The surface that this binder covered was a short helix rich in alanine, a neighboring stretch with a pair of prolines, and the charged side chains around them. It belonged to a glutathione S-transferase domain protein from Actinomycetes, and the binder was a 70-residue minibinder. All the structures and binding outcomes here were predicted by computer, and none was measured.

The target sequence: MTVDETLLHLCTPAERAAYELAGRIAPPSLDEVGFVHLSTPDQVALPAQRLFAGRTDLSLLVVDPAVLTDAGVEVRWEPGVPGDPESMRFPHAYGAVPAEAIRAVLPYPPGPDGFTAPQLP

The starting binder: LSARNRLKARLFRSGLRALSAQKDFTPELRRGAKHILKSAIAVVEKNPELFKALPKDYATAKRIQRKLNQ

In silico complex, binder last:
């Protein structure tokens, strides 16, 4: 079975500017737990609501998995945080994500009742 | 400035503006802000053309860094 997964990194404007300036996505999680948090479109509303409720200025960085593979960055599908269901698996990139992997930058505002699944082009 | 460094200068300033606009830092947001600011400062410090072009913005970045480290 082949699954075509869209990989997204949720970020603030300051994070976006810093990653583009540095040429790579290397947030604190990389140093702390060894990976960069990613999400699928069906998942990303959860971390957006958990971490950024009320923010209207978030962006989704669309990450090309082929570029990750070429850079030697492994993606593992693991529970997001302790206590989440074992079946709720998020893509974790084990390495800094090169800026060349960013395929698109999409605005991600909340809806009237909070964040919902994004509509992707 | 070269076209590449003009873009980097714009990104540096844009990042500082976004950080300055943030209010009510959670511990996670403060840690993230410290991290990305350290990275941005390092880029400017390692590029003499940028460093010479951005003295006021660099001073602003260092001031914000000191506040976040308090």
């Amino acid at each position: 079975m082949t699954v075509d997964e869209t990989l997204l990194h949720l970020c603030t404007p300051a994070e976006r500017a810093a990653y583009e300036l540095a040429g790579r996505i290397a947030p604190p999680s990389l140093d702390e737990v060894g990976f960069v948090h990613l999400s699928t479109p069906d998942q990303v509303a959860l971390p957006a609501q958990r971490l950024f409720a009320g923010r209207t200025d978030l962006s989704l960085l669309v990450v090309d998995p082929a570029v990750l593979t070429d850079a030697g960055v492994e993606v593992r599908w693991e529970p997001g945080v302790p206590g989440d269901p074992e079946s709720m698996r998020f893509p974790h990139a084990y390495g800094a994500v090169p800026a060349e992997a960013i395929r698109a930058v999409l605005p991600y505002p909340p809806g009237p009742d909070g964040f919902t699944a994004p509509q992707l082009p | 400035l070269s076209a590449r460094n003009r873009l980097k200068a714009r990104l540096f300033r844009s990042g500082l503006r976004a950080l300055s606009a943030q209010k009510d830092f959670t511990p996670e947001l403060r840690r993230g802000a410290k991290h990305i600011l350290k990275s941005a400062i390092a880029v400017v410090e390692k590029n003499p053309e940028l460093f010479k072009a951005l003295p006021k913005d660099y001073a602003t970045a260092k001031r914000i860094q000191r506040k976040l480290n308090q």

In the binder's first helix, Lys8, Leu11 and Phe12 gathered around target Leu21, while binder Ala18 and Leu19 lay against target Ala14. From the second helix, Ile36 and Val43 met that same target helix, His35 lay along target Pro27 and Pro28, and Arg31 paired with target Glu32. This design was our first reference, meaning the best design so far, from which a mutant was made and against which it was judged.

The first mutant combined Leu11 to Pro, Arg31 to Met and Ala40 to Thr, and its predicted engagement with the target fell sharply. It could not be placed reliably, so its contacts were unknown. Proline may have disrupted the helix where leucine had met target Glu20 and Leu21, and methionine had no charge to offer target Glu32, but we cannot single out any of the three substitutions.

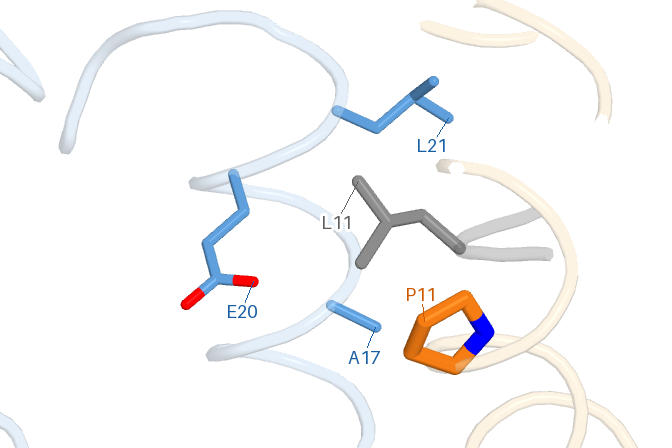
Leu11 to Pro, laid onto the earlier pose, with the old side chain gray, the new one orange, and target Ala17, Glu20 and Leu21 blue. Throughout, dashed lines are the polar contacts of just the one model drawn; the discussion ignores those that don't recur across predictions.

With Gly15 to Val, predicted binding strength was higher than for the reference. Glycine had only grazed target Ala14 and Ala17, whereas valine sat against target Ala17 and Ala18. Alanines leave room above a helix, and a compact nonpolar side chain plausibly filled it. This mutant became the reference.

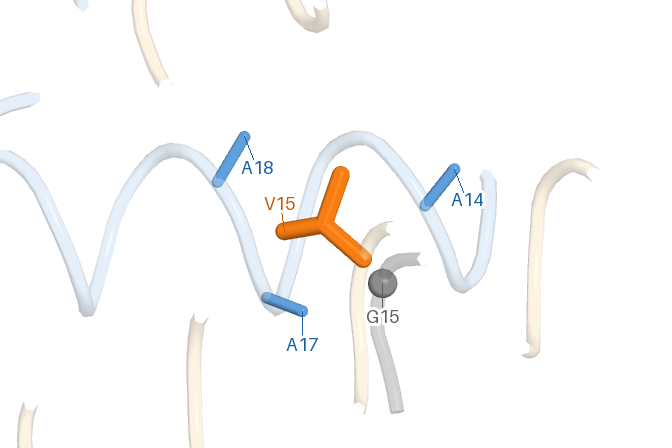
Gly15 to Val, beside target Ala14, Ala17 and Ala18.

Gly32 to Arg, in the second helix, had a favorable computed effect on binding. Where glycine had hardly reached target Pro28, arginine leaned on that ring and formed a salt bridge with target Glu15, so both reach and charge may have helped. Binder Arg31 also gained contact with that proline. Arg32 was carried forward.

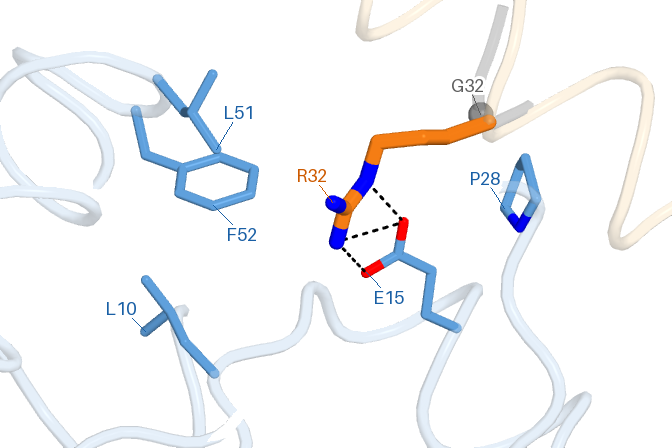
Gly32 to Arg, with target Glu15, Pro28 and Phe52.

When Ser14 to Glu came together with Leu29 to Glu, modelled engagement intensified. Serine had merely brushed target Ala17; glutamate rested on it and paired with target Arg16. Binder Glu29 kept leucine's contact with target Phe52 and added a salt bridge to target Arg55, while binder Arg32 settled against target Glu15 and Phe52. Each new acid had found a positive partner, though we cannot divide the credit. Both were kept.

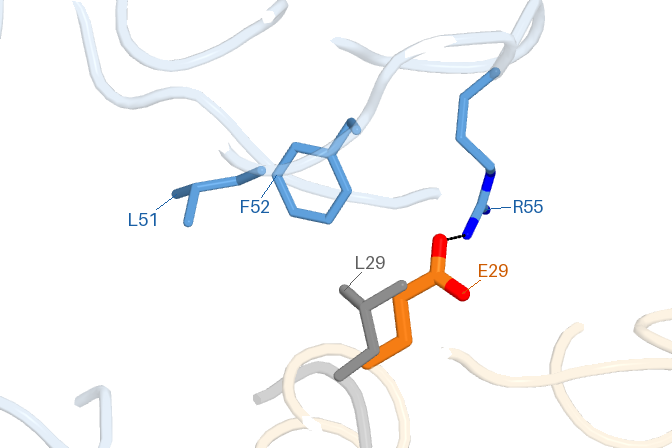
Leu29 to Glu, with target Leu51, Phe52 and Arg55.

For Leu7 to Arg, expected binding strength was about level with the reference. Neither side chain made a lasting contact from this spot in the first helix, and a new contact between binder Ile36 and target Tyr19 brought no evident benefit. The reference stood.

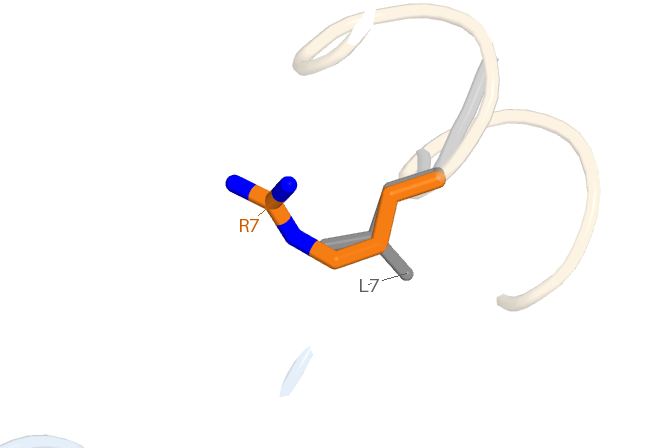
Leu7 to Arg, with no target residue near enough to draw.

Ile36 to Tyr was predicted to be unfavorable for binding. Tyrosine touched the same target residues as isoleucine, namely Ala14, Glu15 and Ala18. Elsewhere, however, binder Ala18, Leu19 and Arg32 lost their close fit with target Pro13, Ala14 and Glu15, respectively. The larger ring probably propped the surfaces apart, and it was not retained.

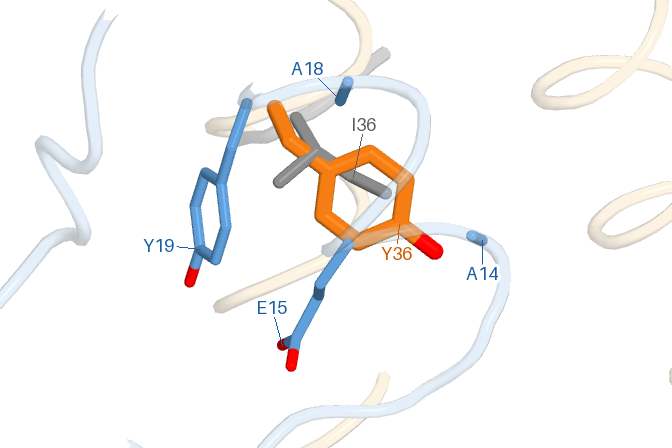
Ile36 to Tyr, facing target Ala14, Glu15, Ala18 and Tyr19.

With Glu14 to Tyr, computed engagement faded. The ring lay against target Pro13 and Ala17, but the salt bridge to target Arg16 was gone, and binder Ala18 lost touch with that proline. Aromatic contact apparently could not make up for these losses, so glutamate stayed.

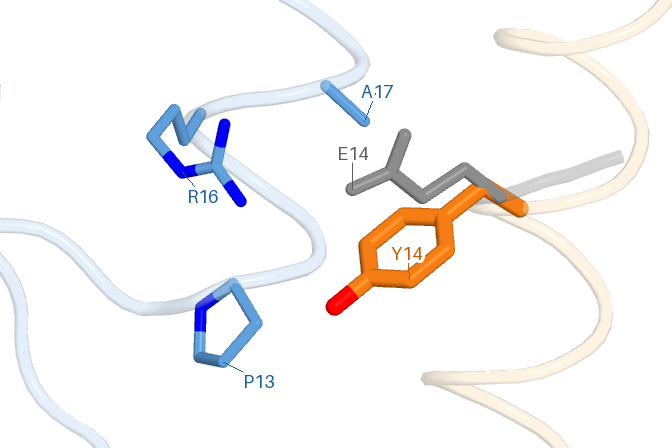
Glu14 to Tyr, near target Pro13, Arg16 and Ala17.

Predicted binding strength for Arg32 to Trp was far lower than for the reference. Tryptophan met target Pro28 but gave up arginine's salt bridge to target Glu15 and its contact with target Phe52. Binder Glu28 and Glu29 also came away from target Leu51 and Phe52. A bulky, rigid ring seemed poorly suited to this partly polar site, and arginine remained.

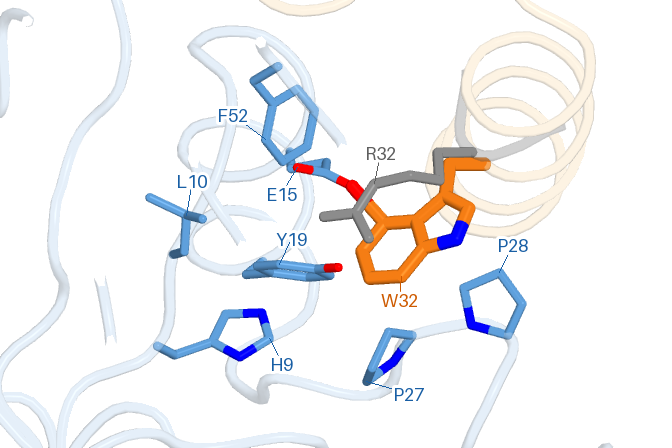
Arg32 to Trp, among target Glu15, Pro28, Phe52 and their neighbors.

The next mutant carried Leu7 to Arg, Ile36 to Ala and Ala42 to Lys, and the modelled effect on binding was favorable. This time binder Arg7 formed a salt bridge with target Glu20. Binder Ala36 kept only the contact with target Glu15, and position 42 had no stable contact before or after. Since Arg7 alone had made little difference, the smaller residue at 36 may have let the helices settle and brought the arginine within reach, though no mutant isolated that idea. All three entered the reference.

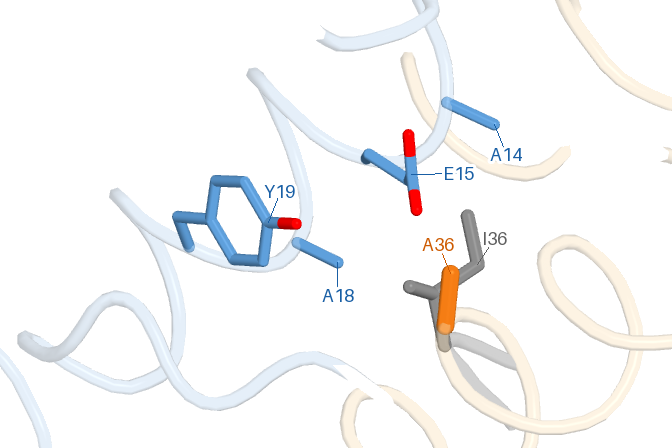
Ile36 to Ala, facing target Ala14, Glu15, Ala18 and Tyr19.

With Gln22 to Trp and His35 to Ile, predicted engagement held roughly steady. In the binder's loop, tryptophan lost glutamine's hydrogen bond to target Arg55 and found no lasting partner. Isoleucine stayed on target Pro28, but lost target Pro27 and the hydrogen bond to the backbone of target Ala26. New close contacts, of binder Glu29 with target Arg55 and binder Arg32 with target Pro28, may have compensated. Neither substitution was kept.

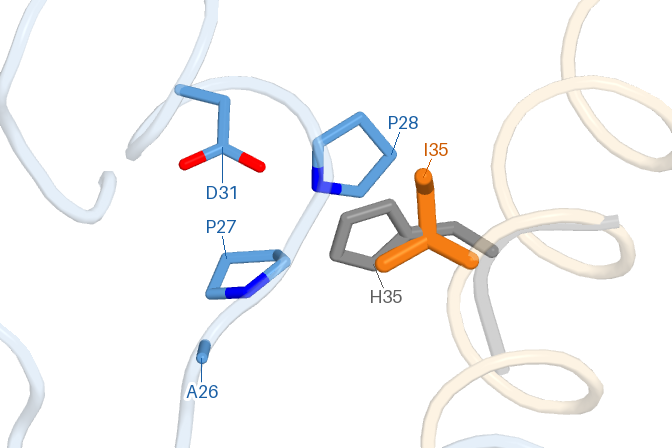
His35 to Ile, alongside target Ala26, Pro27, Pro28 and Asp31.

Computed binding strength for Leu11 to Ala was close to that of the reference. Alanine still reached target Glu20 and Leu21, but no longer target Ala17, and binder Arg7 lost its salt bridge. The contacts did not explain why this cost so little. Leucine stayed.

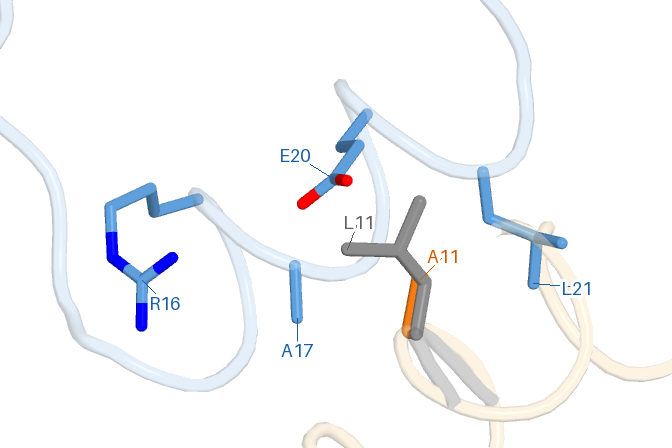
Leu11 to Ala, with target Arg16, Ala17, Glu20 and Leu21.

Arg7 to Lys came out about neutral for predicted binding. Lysine preserved the positive charge but made no steady link to target Glu20, which again suggested that this salt bridge was dispensable. The reference kept arginine.

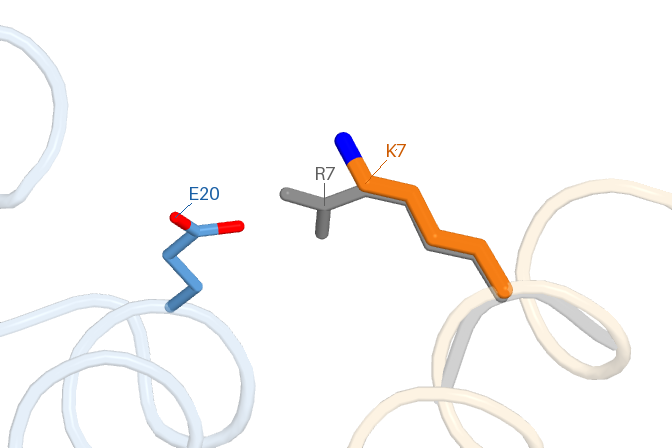
Arg7 to Lys, with target Glu20.

After Glu28 to Asp, expected engagement remained much the same. The shorter acid in the second helix still rested against target Leu51, so the extra length seemed unimportant. It was not adopted.

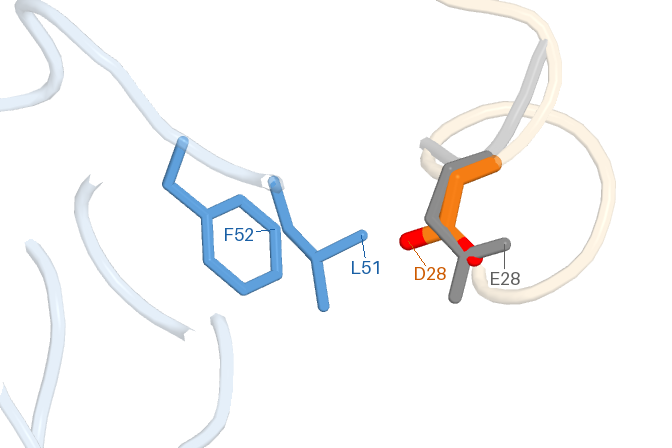
Glu28 to Asp, beside target Leu51 and Phe52.

For Lys8 to Arg, modelled binding strength roughly matched the reference. Both side chains lay against target Leu21, presumably through the hydrocarbon stretch that each carries below its charge. Lysine was retained.

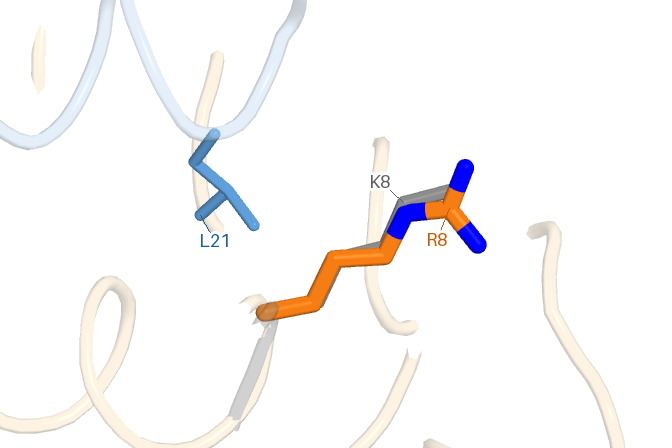
Lys8 to Arg, with target Leu21.

Leu11 to Ile had an essentially neutral computed effect on binding. Isoleucine covered target Ala17, Glu20 and Leu21 just as leucine had, so this patch appeared tolerant of different branching. The reference was unchanged.

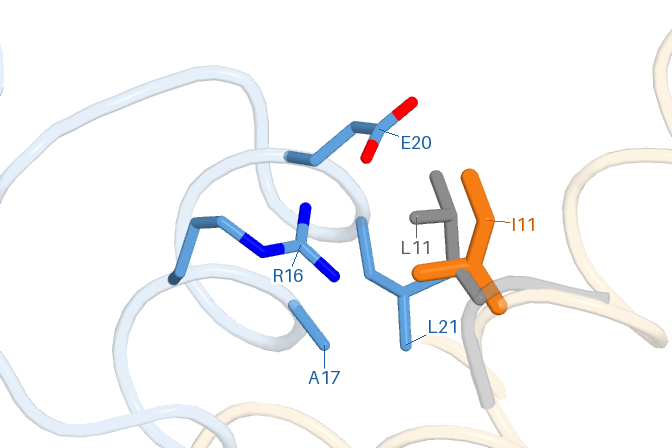
Leu11 to Ile, with target Arg16, Ala17, Glu20 and Leu21.

With Phe12 to Leu, predicted engagement hardly moved. Leucine only skimmed target Leu21, where the ring had rested, and binder Glu14 lost contact with target Ala17. Perhaps the other binder residues around target Leu21 covered it well enough. Phenylalanine stayed.

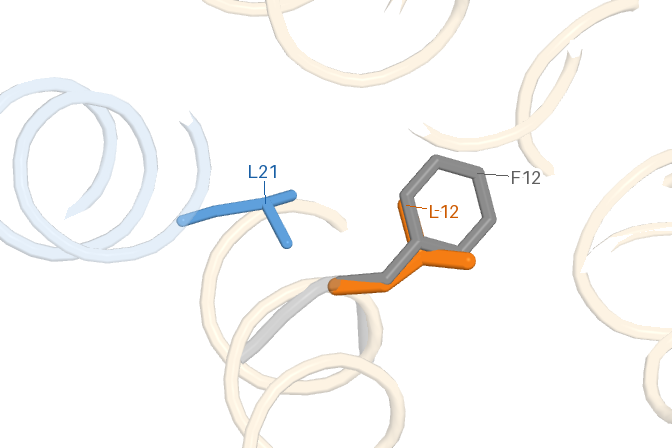
Phe12 to Leu, with target Leu21.

For Arg31 to Ile together with Arg32 to His, expected binding strength was about even with the reference. Isoleucine kept contact with target Pro28 but lost the salt bridge to target Glu32. Histidine replaced the salt bridge to target Glu15 with a hydrogen bond, and nestled against that residue and target Pro28 and Phe52. Set beside the tryptophan result, this suggested that a polar partner for target Glu15 could suffice, although histidine was never tried alone. The pair was not carried forward.

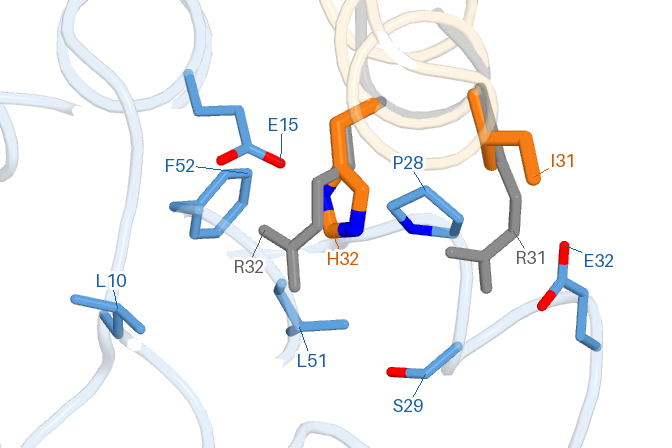
Arg32 to His and Arg31 to Ile, with target Glu15, Pro28, Glu32 and Phe52.

The best design overall was therefore the mutant that brought in Arg7, Ala36 and Lys42, on top of Glu14, Val15, Glu29 and Arg32. Its interface was modelled with confidence, and it was predicted to bind far better than the start.

Its sequence: LSARNRRKARLFREVLRALSAQKDFTPEERRRAKHALKSAIKVVEKNPELFKALPKDYATAKRIQRKLNQ

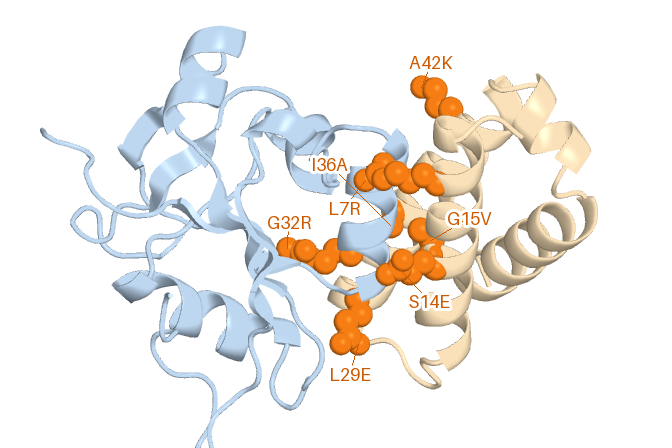
The whole final complex, with the target pale blue, the binder pale orange, and side chains that differ from the start as orange spheres.

So what did this target want? The predictions favored a compact nonpolar side chain at binder position 15, over target Ala17 and Ala18, and a residue at binder position 32 that could form a salt bridge or hydrogen bond with target Glu15 while reaching target Phe52. They favored an acid at binder position 14, facing target Arg16. An acid at 29, facing target Arg55, and a small residue at 36 also belonged to improved binders, though only in combination with other substitutions.

Around target Glu20 and Leu21, binder positions 7, 8, 11 and 12 tolerated the single substitutions tried. What the predictions argued against was a large aromatic ring at binder position 14, 32 or 36 and, less certainly, a proline within the first helix.